# Substitutions at a nanobody interface with a BolA-like protein

A glutamine on a β-strand of the target, a BolA-like protein from saccharomyceta, is the meeting point for all three complementarity-determining regions (CDRs) of the starting nanobody. Two lysines lie further along that strand, and a nearby helix presents leucine, proline and arginine. All structures here are predictions, and every outcome is computed from their interfaces rather than measured.

Target sequence: MIRSMSKPIEQAIKTKITGAFQPVHLAVKNDSSKHAHHAGLRGATNVTESHFRLTIVSDAFAGKALPARHRMVYTLLDEEIKEKGVHAVQLKTKTPTEWEKDPKDL

Starting nanobody: EVQLVESGGGLVQAGGSLRLFCAASGFTVSWSLISWLRQAPGKRREWVAMIYSDGETDYADSVKDRFTISRDNAKNTVSLQMNSLKPEDTAIYFCARDPMKGWVEYNFEFGYWGQGTQVTVSS

Here is the predicted structure of the unmutated complex.
Amino acid sequence: MIRSMSKPIEQAIKTKITGAFQPVHLAVKNDSSKHAHHAGLRGATNVTESHFRLTIVSDAFAGKALPARHRMVYTLLDEEIKEKGVHAVQLKTKTPTEWEKDPKDL
Amino acid sequence: EVQLVESGGGLVQAGGSLRLFCAASGFTVSWSLISWLRQAPGKRREWVAMIYSDGETDYADSVKDRFTISRDNAKNTVSLQMNSLKPEDTAIYFCARDPMKGWVEYNFEFGYWGQGTQVTVSS
């Protein structure tokens, strides 16, 4: 079986997040080109799928503080981070109520 | 070399205000996740506020509506405006670049911390 995947890590992240959180909204943004010269990546083999920003809107986050939500996601993506060379994953984790309503930081 | 230098701490009366600054060098703050953390005597370091690369912010419940994190991209700085200060806000405040690889397991590995700035709120 041959998969035509130009972005295999991004696709794996989408699949894992969808399966675990059933998000009502999911955005996965690849920022790797913005970090191509980053000193922390010197000698790295993965420079094209190394940096991501995720926005995950899910009821699974209800009743959980931000550190706990982030722990859930980082635990799920442990393989991508530790084995596949994903260097950084910025997380925005919202409930649907939080996403629909209020200015969060004014 | 990545560096973060905090400033603006001091002694202030309860109900007063203080503004902390974090000057960053060796990286661009607008491409990073920057947090303020604090450590009170005898307590663990706790997260206070966060500014995302796109400028959105989040706050710990204990400081929400009193503290405002902001960013000046031209100066490559992050600041924390602290209003309605309470004795409970007394702590060393640290500016840190989040490694974005794990929250709790990597807290002391934010990678790039300043020495902190002392905030003391008297009653």
């Amino acid at each position: 079986m041959i998969r035509s995947m130009s972005k295999p890590i991004e696709q794996a992240i989408k699949t894992k997040i969808t399966g675990a959180f059933q998000p009502v909204h999911l955005a996965v943004k690849n920022d790797s080109s913005k970090h191509a010269h980053h000193a922390g990546l010197r000698g790295a083999t993965n420079v094209t799928e190394s940096h991501f920003r995720l926005t995950i809107v899910s009821d699974a986050f209800a009743g959980k503080a931000l550190p706990a939500r982030h722990r859930m996601v980082y635990t799920l993506l442990d393989e991508e981070i530790k084995e596949k060379g994903v260097h950084a994953v910025q997380l925005k984790t919202k409930t649907p109520t939080e996403w629909e309503k209020d200015p969060k930081d004014l | 070399e990545v560096q973060l230098v905090e400033s603006g701490g001091g002694l202030v009366q309860a109900g007063g205000s203080l503004r902390l600054f974090c000057a960053a060098s060796g990286f661009t703050v607008s491409w990073s996740l920057i947090s303020w953390l604090r450590q009170a005597p005898g307590k663990r370091r706790e997260w206070v506020a966060m500014i995302y690369s796109d400028g959105e912010t989040d706050y710990a419940d204990s400081v929400k509506d009193r503290f405002t994190i902001s960013r000046d991209n031209a100066k490559n700085t992050v600041s924390l405006q602290m209003n309605s200060l309470k004795p409970e806000d007394t702590a060393i405040y640290f500016c840190a670049r989040d490694p974005m690889k794990g929250w709790v397991e990597y807290n002391f590995e934010f990678g790039y911390w300043g020495q902190g700035t002392q905030v003391t709120v008297s009653s």

Numbering runs sequentially along each chain and follows no antibody scheme. Each step makes its substitutions in the best design so far.

Step 1. Y52T/K101L replaces a CDR2 tyrosine lying against target Gln90 and Lys92 and a CDR3 lysine resting on target His87. The variant scores below the starting design. It cannot be placed reliably on the target, possibly because threonine covers much less of the strand than an aromatic ring does.

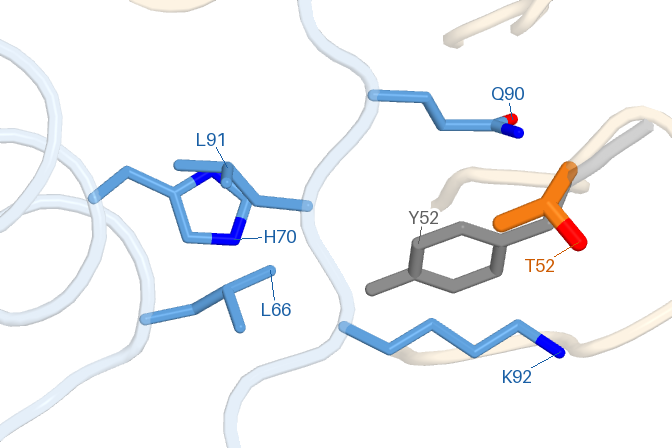
Y52T is overlaid near target Gln90 and Lys92, with the old side chain gray, the new one orange and target residues blue. Here and below, any dashes link polar atoms that lie close in one sampled model; some don't hold up in repeat predictions, and the text doesn't count them.

Step 2. M50N/D54Q/V104Y alters CDR2 Met50, which touches target Leu66, CDR2 Asp54, which forms a salt bridge with target Lys92, and CDR3 Val104, which has no consistent partner. This combination underperforms in silico. Its binding geometry is uncertain, but the two amides plausibly sacrifice a hydrophobic contact and a charge pair.

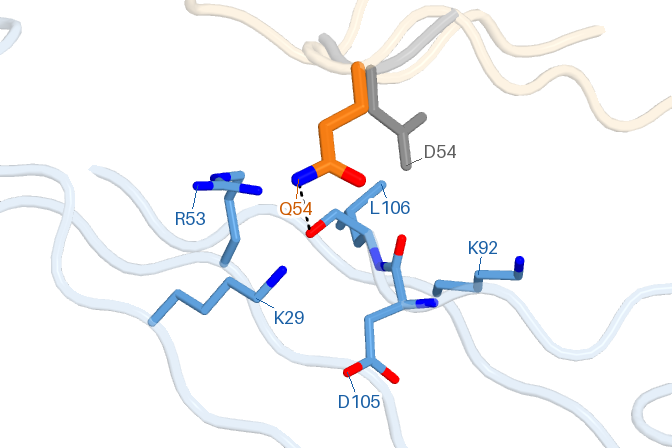
D54Q is shown with target Arg53, Lys92 and Leu106.

Step 3. W103Y/Y106D changes two CDR3 aromatics: Trp103 sits on target Pro67, and Tyr106 grazes target Lys82. The variant outperforms the starting design in silico, and both substitutions are carried forward. Tyr103 keeps the proline contact, while Asp106 forms a salt bridge with target Arg71. Pairing an acid with this helical arginine is the likelier source of the gain, although neither substitution is tested alone.

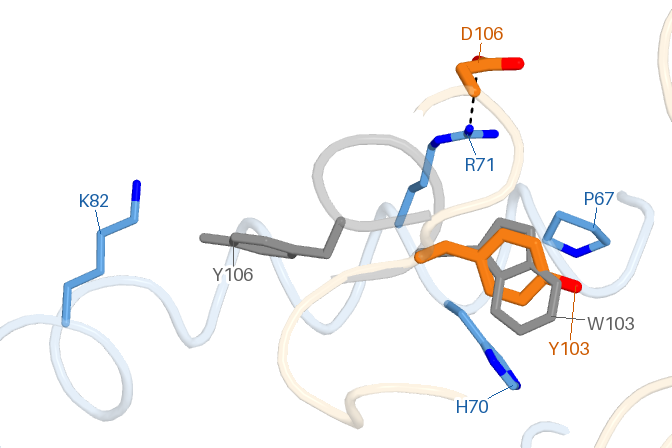
W103Y/Y106D is shown with target Pro67, His70, Arg71 and Lys82.

Step 4. In E56K/M100I, the CDR2 glutamate being replaced pairs with target Lys92 and Lys94, though it also lies near target Asp102. The CDR3 methionine covers target Ala88, Val89 and Gln90 and shares a backbone hydrogen bond with Val89. The result falls far below the best design so far. No dependable pose emerges; Lys56 may repel the two lysines, and branched isoleucine may fit the strand poorly.

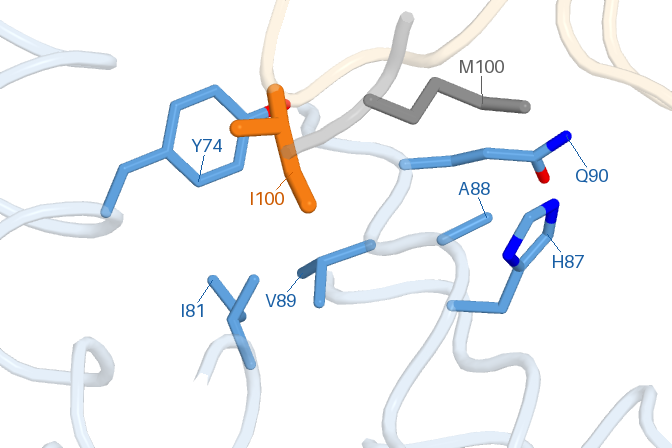
M100I appears beside target Ala88, Val89 and Gln90.

Step 5. K101H/D106W exchanges the CDR3 lysine lying on target Ile81 and His87, together with the aspartate paired with target Arg71. In silico, the variant underperforms. Its contacts cannot be assigned with confidence, but tryptophan cannot form the salt bridge, and histidine may lack the reach of lysine.

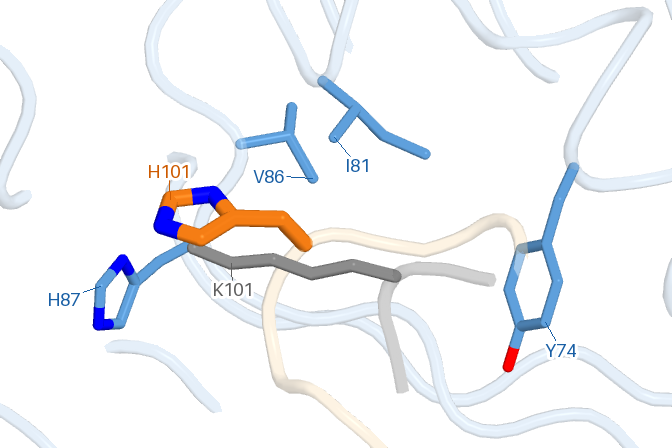
K101H is drawn with target Tyr74, Ile81, Val86 and His87.

Step 6. D54A/M100V/E105M replaces the strand-contacting methionine and two acids, Asp54 and CDR3 Glu105, which pair with target Lys92 and Arg71 respectively. It scores far below the best design so far. The modelled complex is unreliable, perhaps because two charge pairs disappear just as the side chain against the strand is shortened.

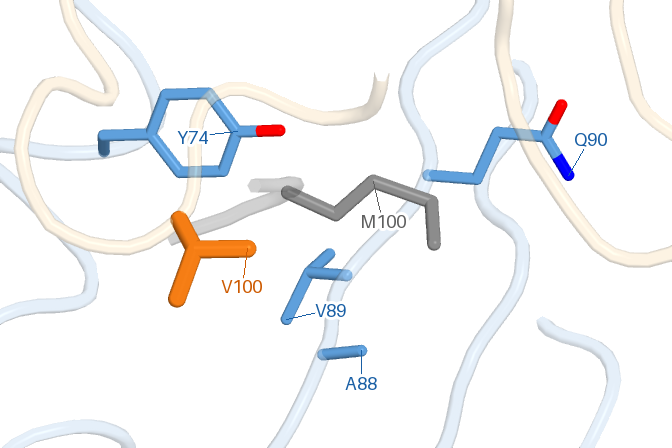
M100V is overlaid beside target Tyr74, Ala88, Val89 and Gln90.

Step 7. Y52E/D98E/Y103W substitutes the tyrosine on target Gln90 and Lys92, a CDR3 aspartate that brushes target Tyr74, and the tyrosine on target Pro67. The variant underperforms by a wide margin in silico. With no trustworthy pose, one tentative reading is that a charge complementary to Lys92 cannot make up for the ring lost at binder position 52.

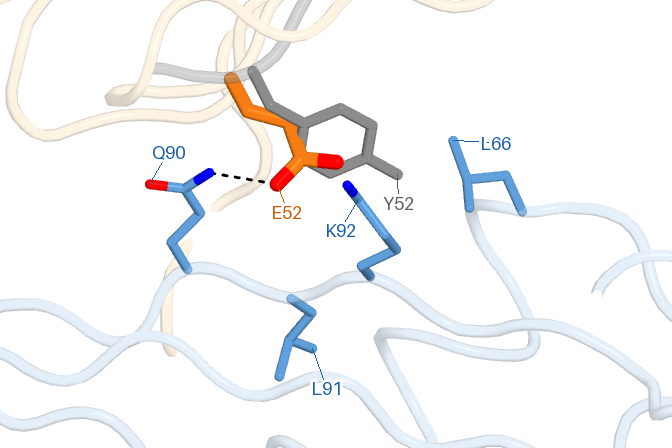
Y52E is shown among target Leu66, Gln90, Leu91 and Lys92.

Step 8. S53V/G102S enlarges two small residues. CDR2 Ser53 hydrogen-bonds to target Gln90 through both backbone and side chain, and CDR3 Gly102 lightly touches target Tyr74. The pair scores far below the best design so far, and its placement is unresolved. Valine lacks the hydroxyl that engages the glutamine, while losing glycine may restrict the shape of CDR3.

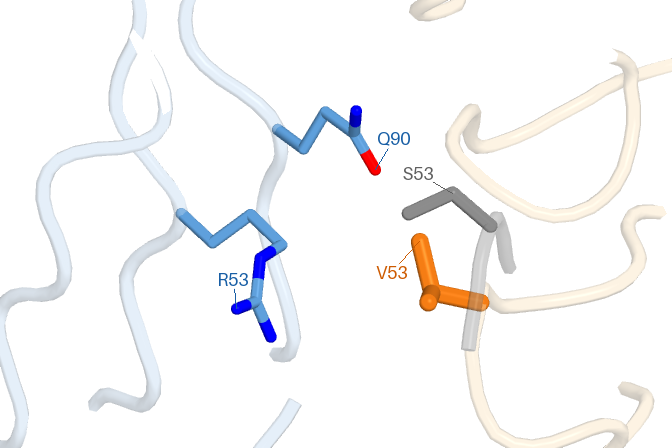
S53V appears with target Arg53 and Gln90.

Step 9. Y52P/D54S acts on two CDR2 partners of target Lys92: the ring that also meets target Gln90, and one of the bridging acids. In silico, it underperforms heavily. The prediction settles on no clear arrangement. Packing and charge pairing are probably lost together, and proline may also distort the loop.

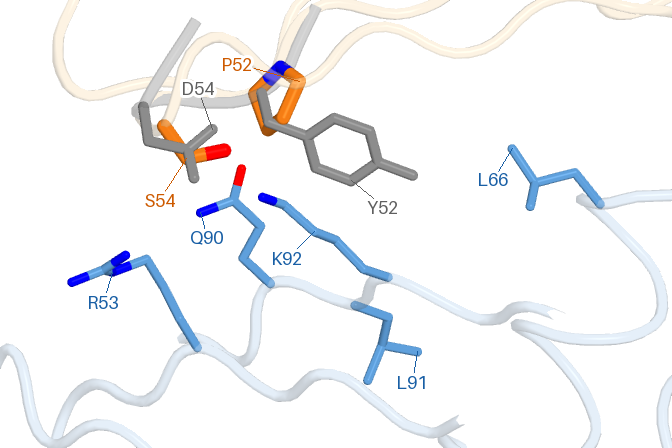
Y52P/D54S is overlaid near target Arg53, Gln90 and Lys92.

Step 10. S53P/M100N changes the serine bonded to target Gln90 and the methionine spanning target Ala88 to Gln90. This variant lands far below the best design so far, without a credible pose. Proline has neither a hydroxyl nor a backbone NH, and asparagine is short and polar, so both contacts with the strand are likely to suffer.

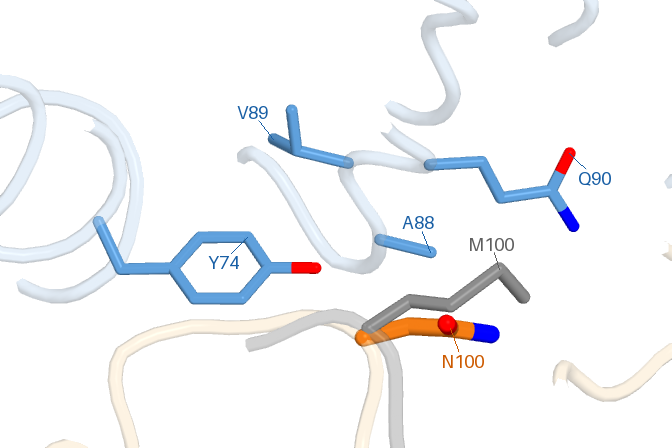
M100N is drawn beside target Tyr74, Ala88, Val89 and Gln90.

Step 11. W31L/P99H replaces two residues with marginal contacts, CDR1 Trp31 near target His35 and CDR3 Pro99 near target His87. The variant scores above the best design so far and takes its place. Leu31 lies against target Lys34 and His35, and His99 hydrogen-bonds to the backbone of target His87. As the pose shifts, binder Phe27, Leu33 and Tyr52 gain contacts with target His38, Gln90 and Leu106 respectively. However, Tyr52 leaves Gln90, binder Asp58 loses its salt bridge to target Lys94, and binder Met100 loses its backbone bond. The added contacts apparently outweigh these losses.

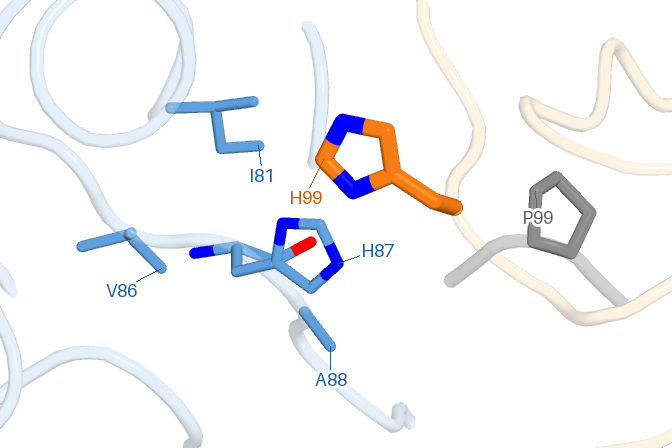
P99H is shown with target Ile81, Val86, His87 and Ala88.

Step 12. S32Y/H99P/Y103W alters a CDR1 serine that skims target Gln90, the histidine bonded to target His87, and the tyrosine now resting on target Arg71. It greatly outperforms the best design so far in silico, and all three substitutions are kept. Tyr32 hydrogen-bonds to target His35 and lies against both His35 and His38, while Trp103 spreads across target Leu66, Pro67, His70 and Arg71. Pro99 makes only glancing contact. In the adjusted pose, binder Met100 regains its backbone bond and Tyr52 returns to Gln90, although Phe27 leaves His38. The two larger rings probably fill their sites better, but their contributions cannot be separated from that of the proline.

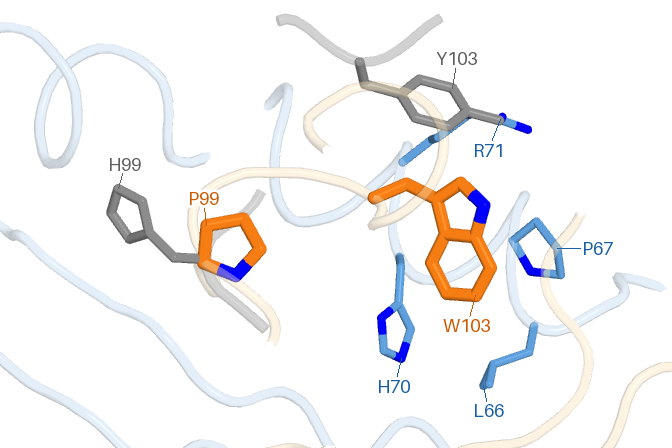
Y103W/H99P is overlaid with target Leu66, Pro67, His70 and Arg71.

Step 13. D54G/G102Y removes the aspartate that pairs with target Lys92 and touches target Lys104 and Leu106, and replaces the glycine near target Tyr74. The design scores far below that of step 12. Neither new residue finds a lasting partner, and the displaced binder loses the Met100 backbone bond and the bridge from Glu56 to target Lys94. A missing CDR2 anchor, added CDR3 bulk or both could be responsible.

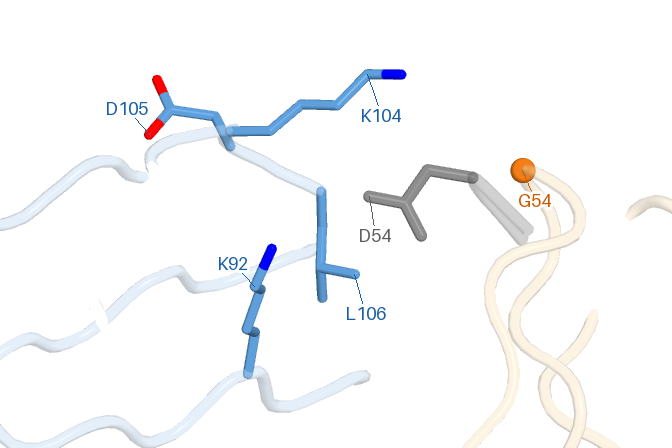
D54G appears with target Lys92, Lys104, Asp105 and Leu106.

Step 14. E56S/W103Y shortens the glutamate bridging target Lys92 and Lys94 and reduces the ring covering the target helix between Leu66 and Arg71. The variant underperforms markedly in silico. Ser56 offers a hydrogen bond to Lys92, and Tyr103 touches only Arg71. The nanobody moves, gaining contacts such as Arg97 with target His87 but losing the Met100 backbone bond. Tyrosine is tolerated at position 103 in steps 3 and 11, so the lost salt bridges may matter alongside the reduced helix coverage.

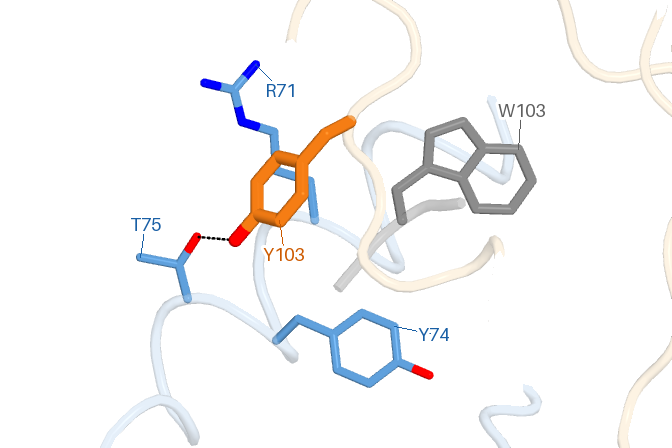
W103Y is overlaid near target Arg71, Tyr74 and Thr75.

Step 15. E56V/M100I puts branched hydrophobic residues in place of the same glutamate and of the methionine along target Ala88 to Gln90. It scores far below the best design so far. Neither replacement engages the target consistently. Binder Tyr52 slides to target Leu91 and Asp58 pairs with target Lys94, but Asp54 separates from target Lys92. As in step 4, hydrophobicity alone may be insufficient at position 100, although both steps also remove Glu56.

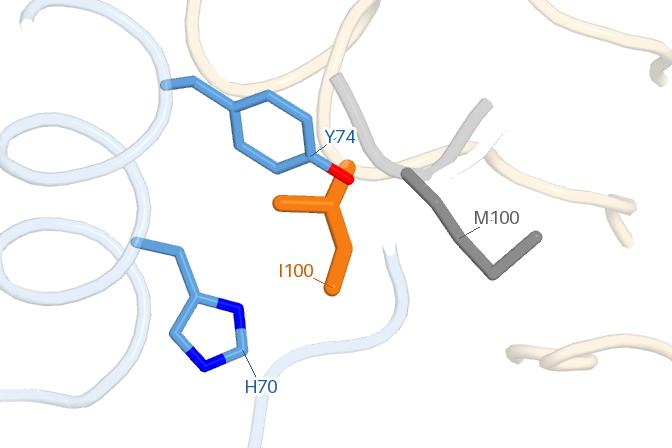
M100I is overlaid with target His70 and Tyr74.

Step 16. K101E/G102D/D106L redistributes CDR3 charge, replacing the lysine on target Ile81 and His87, the glycine near target Tyr74 and the aspartate paired with target Arg71. In silico, the variant underperforms severely. Glu101 has no stable contact, Asp102 only grazes Arg71, and Leu106 settles on Tyr74 as the pose changes. The new acids seem poorly placed to stand in for Asp106.

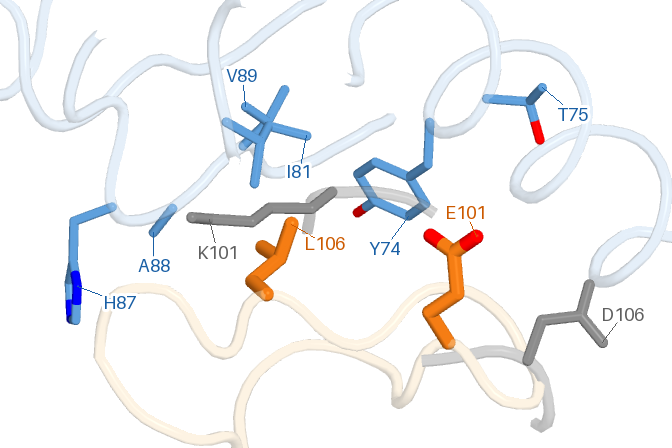
K101E/D106L is overlaid near target Tyr74, Ile81 and His87.

Step 17. M100Y/G102D/D106L changes the methionine on the target strand, again with the glycine near target Tyr74 and the aspartate on target Arg71. The outcome is far below the best design so far. Tyr100 moves to target Tyr74 and Ile81, while Asp102 and Leu106 lack steady partners. Binder Val104 also reaches Tyr74, but Lys101 loses its packing and Glu105 its salt bridge, suggesting that much of CDR3 is pulled out of position.

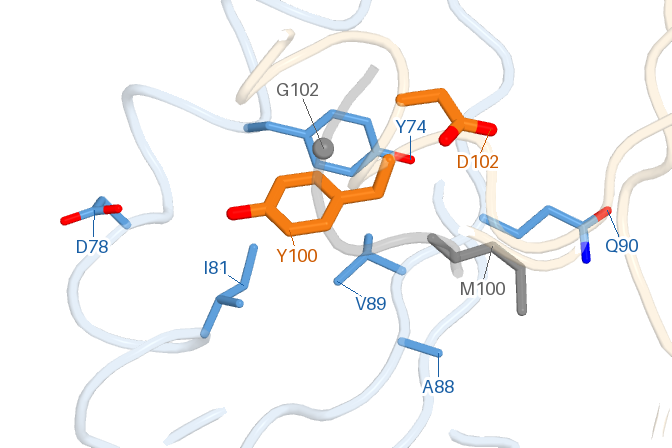
M100Y/G102D is shown with target Tyr74, Asp78, Ile81 and Val89.

The best design overall is that of step 12. It scores far above the starting nanobody, differs from it by W31L/S32Y/Y106D and has a confidently predicted interface.

Final nanobody: EVQLVESGGGLVQAGGSLRLFCAASGFTVSLYLISWLRQAPGKRREWVAMIYSDGETDYADSVKDRFTISRDNAKNTVSLQMNSLKPEDTAIYFCARDPMKGWVEDNFEFGYWGQGTQVTVSS

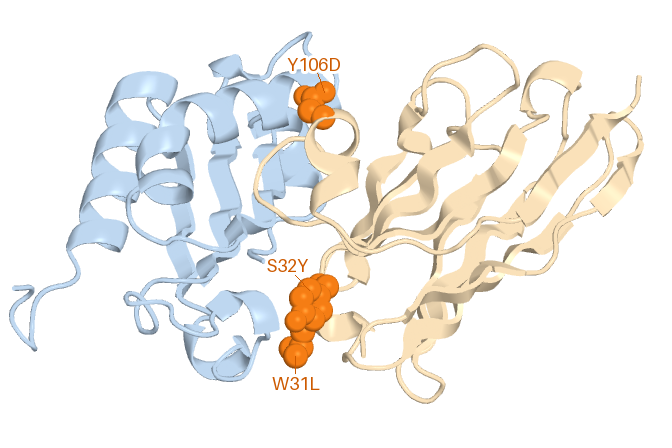
The final complex has the target in pale blue and the binder in pale orange, with the W31L/S32Y/Y106D side chains as orange spheres.

Because every step combines substitutions, preferences at single positions remain inferences. Along the target strand, the predictions favor a flexible, unbranched Met100, an aromatic Tyr52 and a hydrogen-bonding Ser53, all gathered around target Gln90. They also favor acids opposite the target's basic residues: binder Asp54 and Glu56 at the strand lysines, and Glu105 and Asp106 at Arg71. The helix surface around target Leu66 and Pro67 suits large hydrophobic side chains, supplied by Trp103, Met50 and framework Trp47. In CDR1, Leu31 and Tyr32 provide aliphatic packing at target Lys34 and a polar aromatic ring at target His35 and His38.

The predictions disfavor variants that neutralize or reverse the paired acids, put branched, polar or aromatic residues at binder position 100, or introduce proline at positions 52 or 53. They likewise argue against replacing the long Lys101 side chain or enlarging Gly102, which may help CDR3 lie against the target strand and helix together.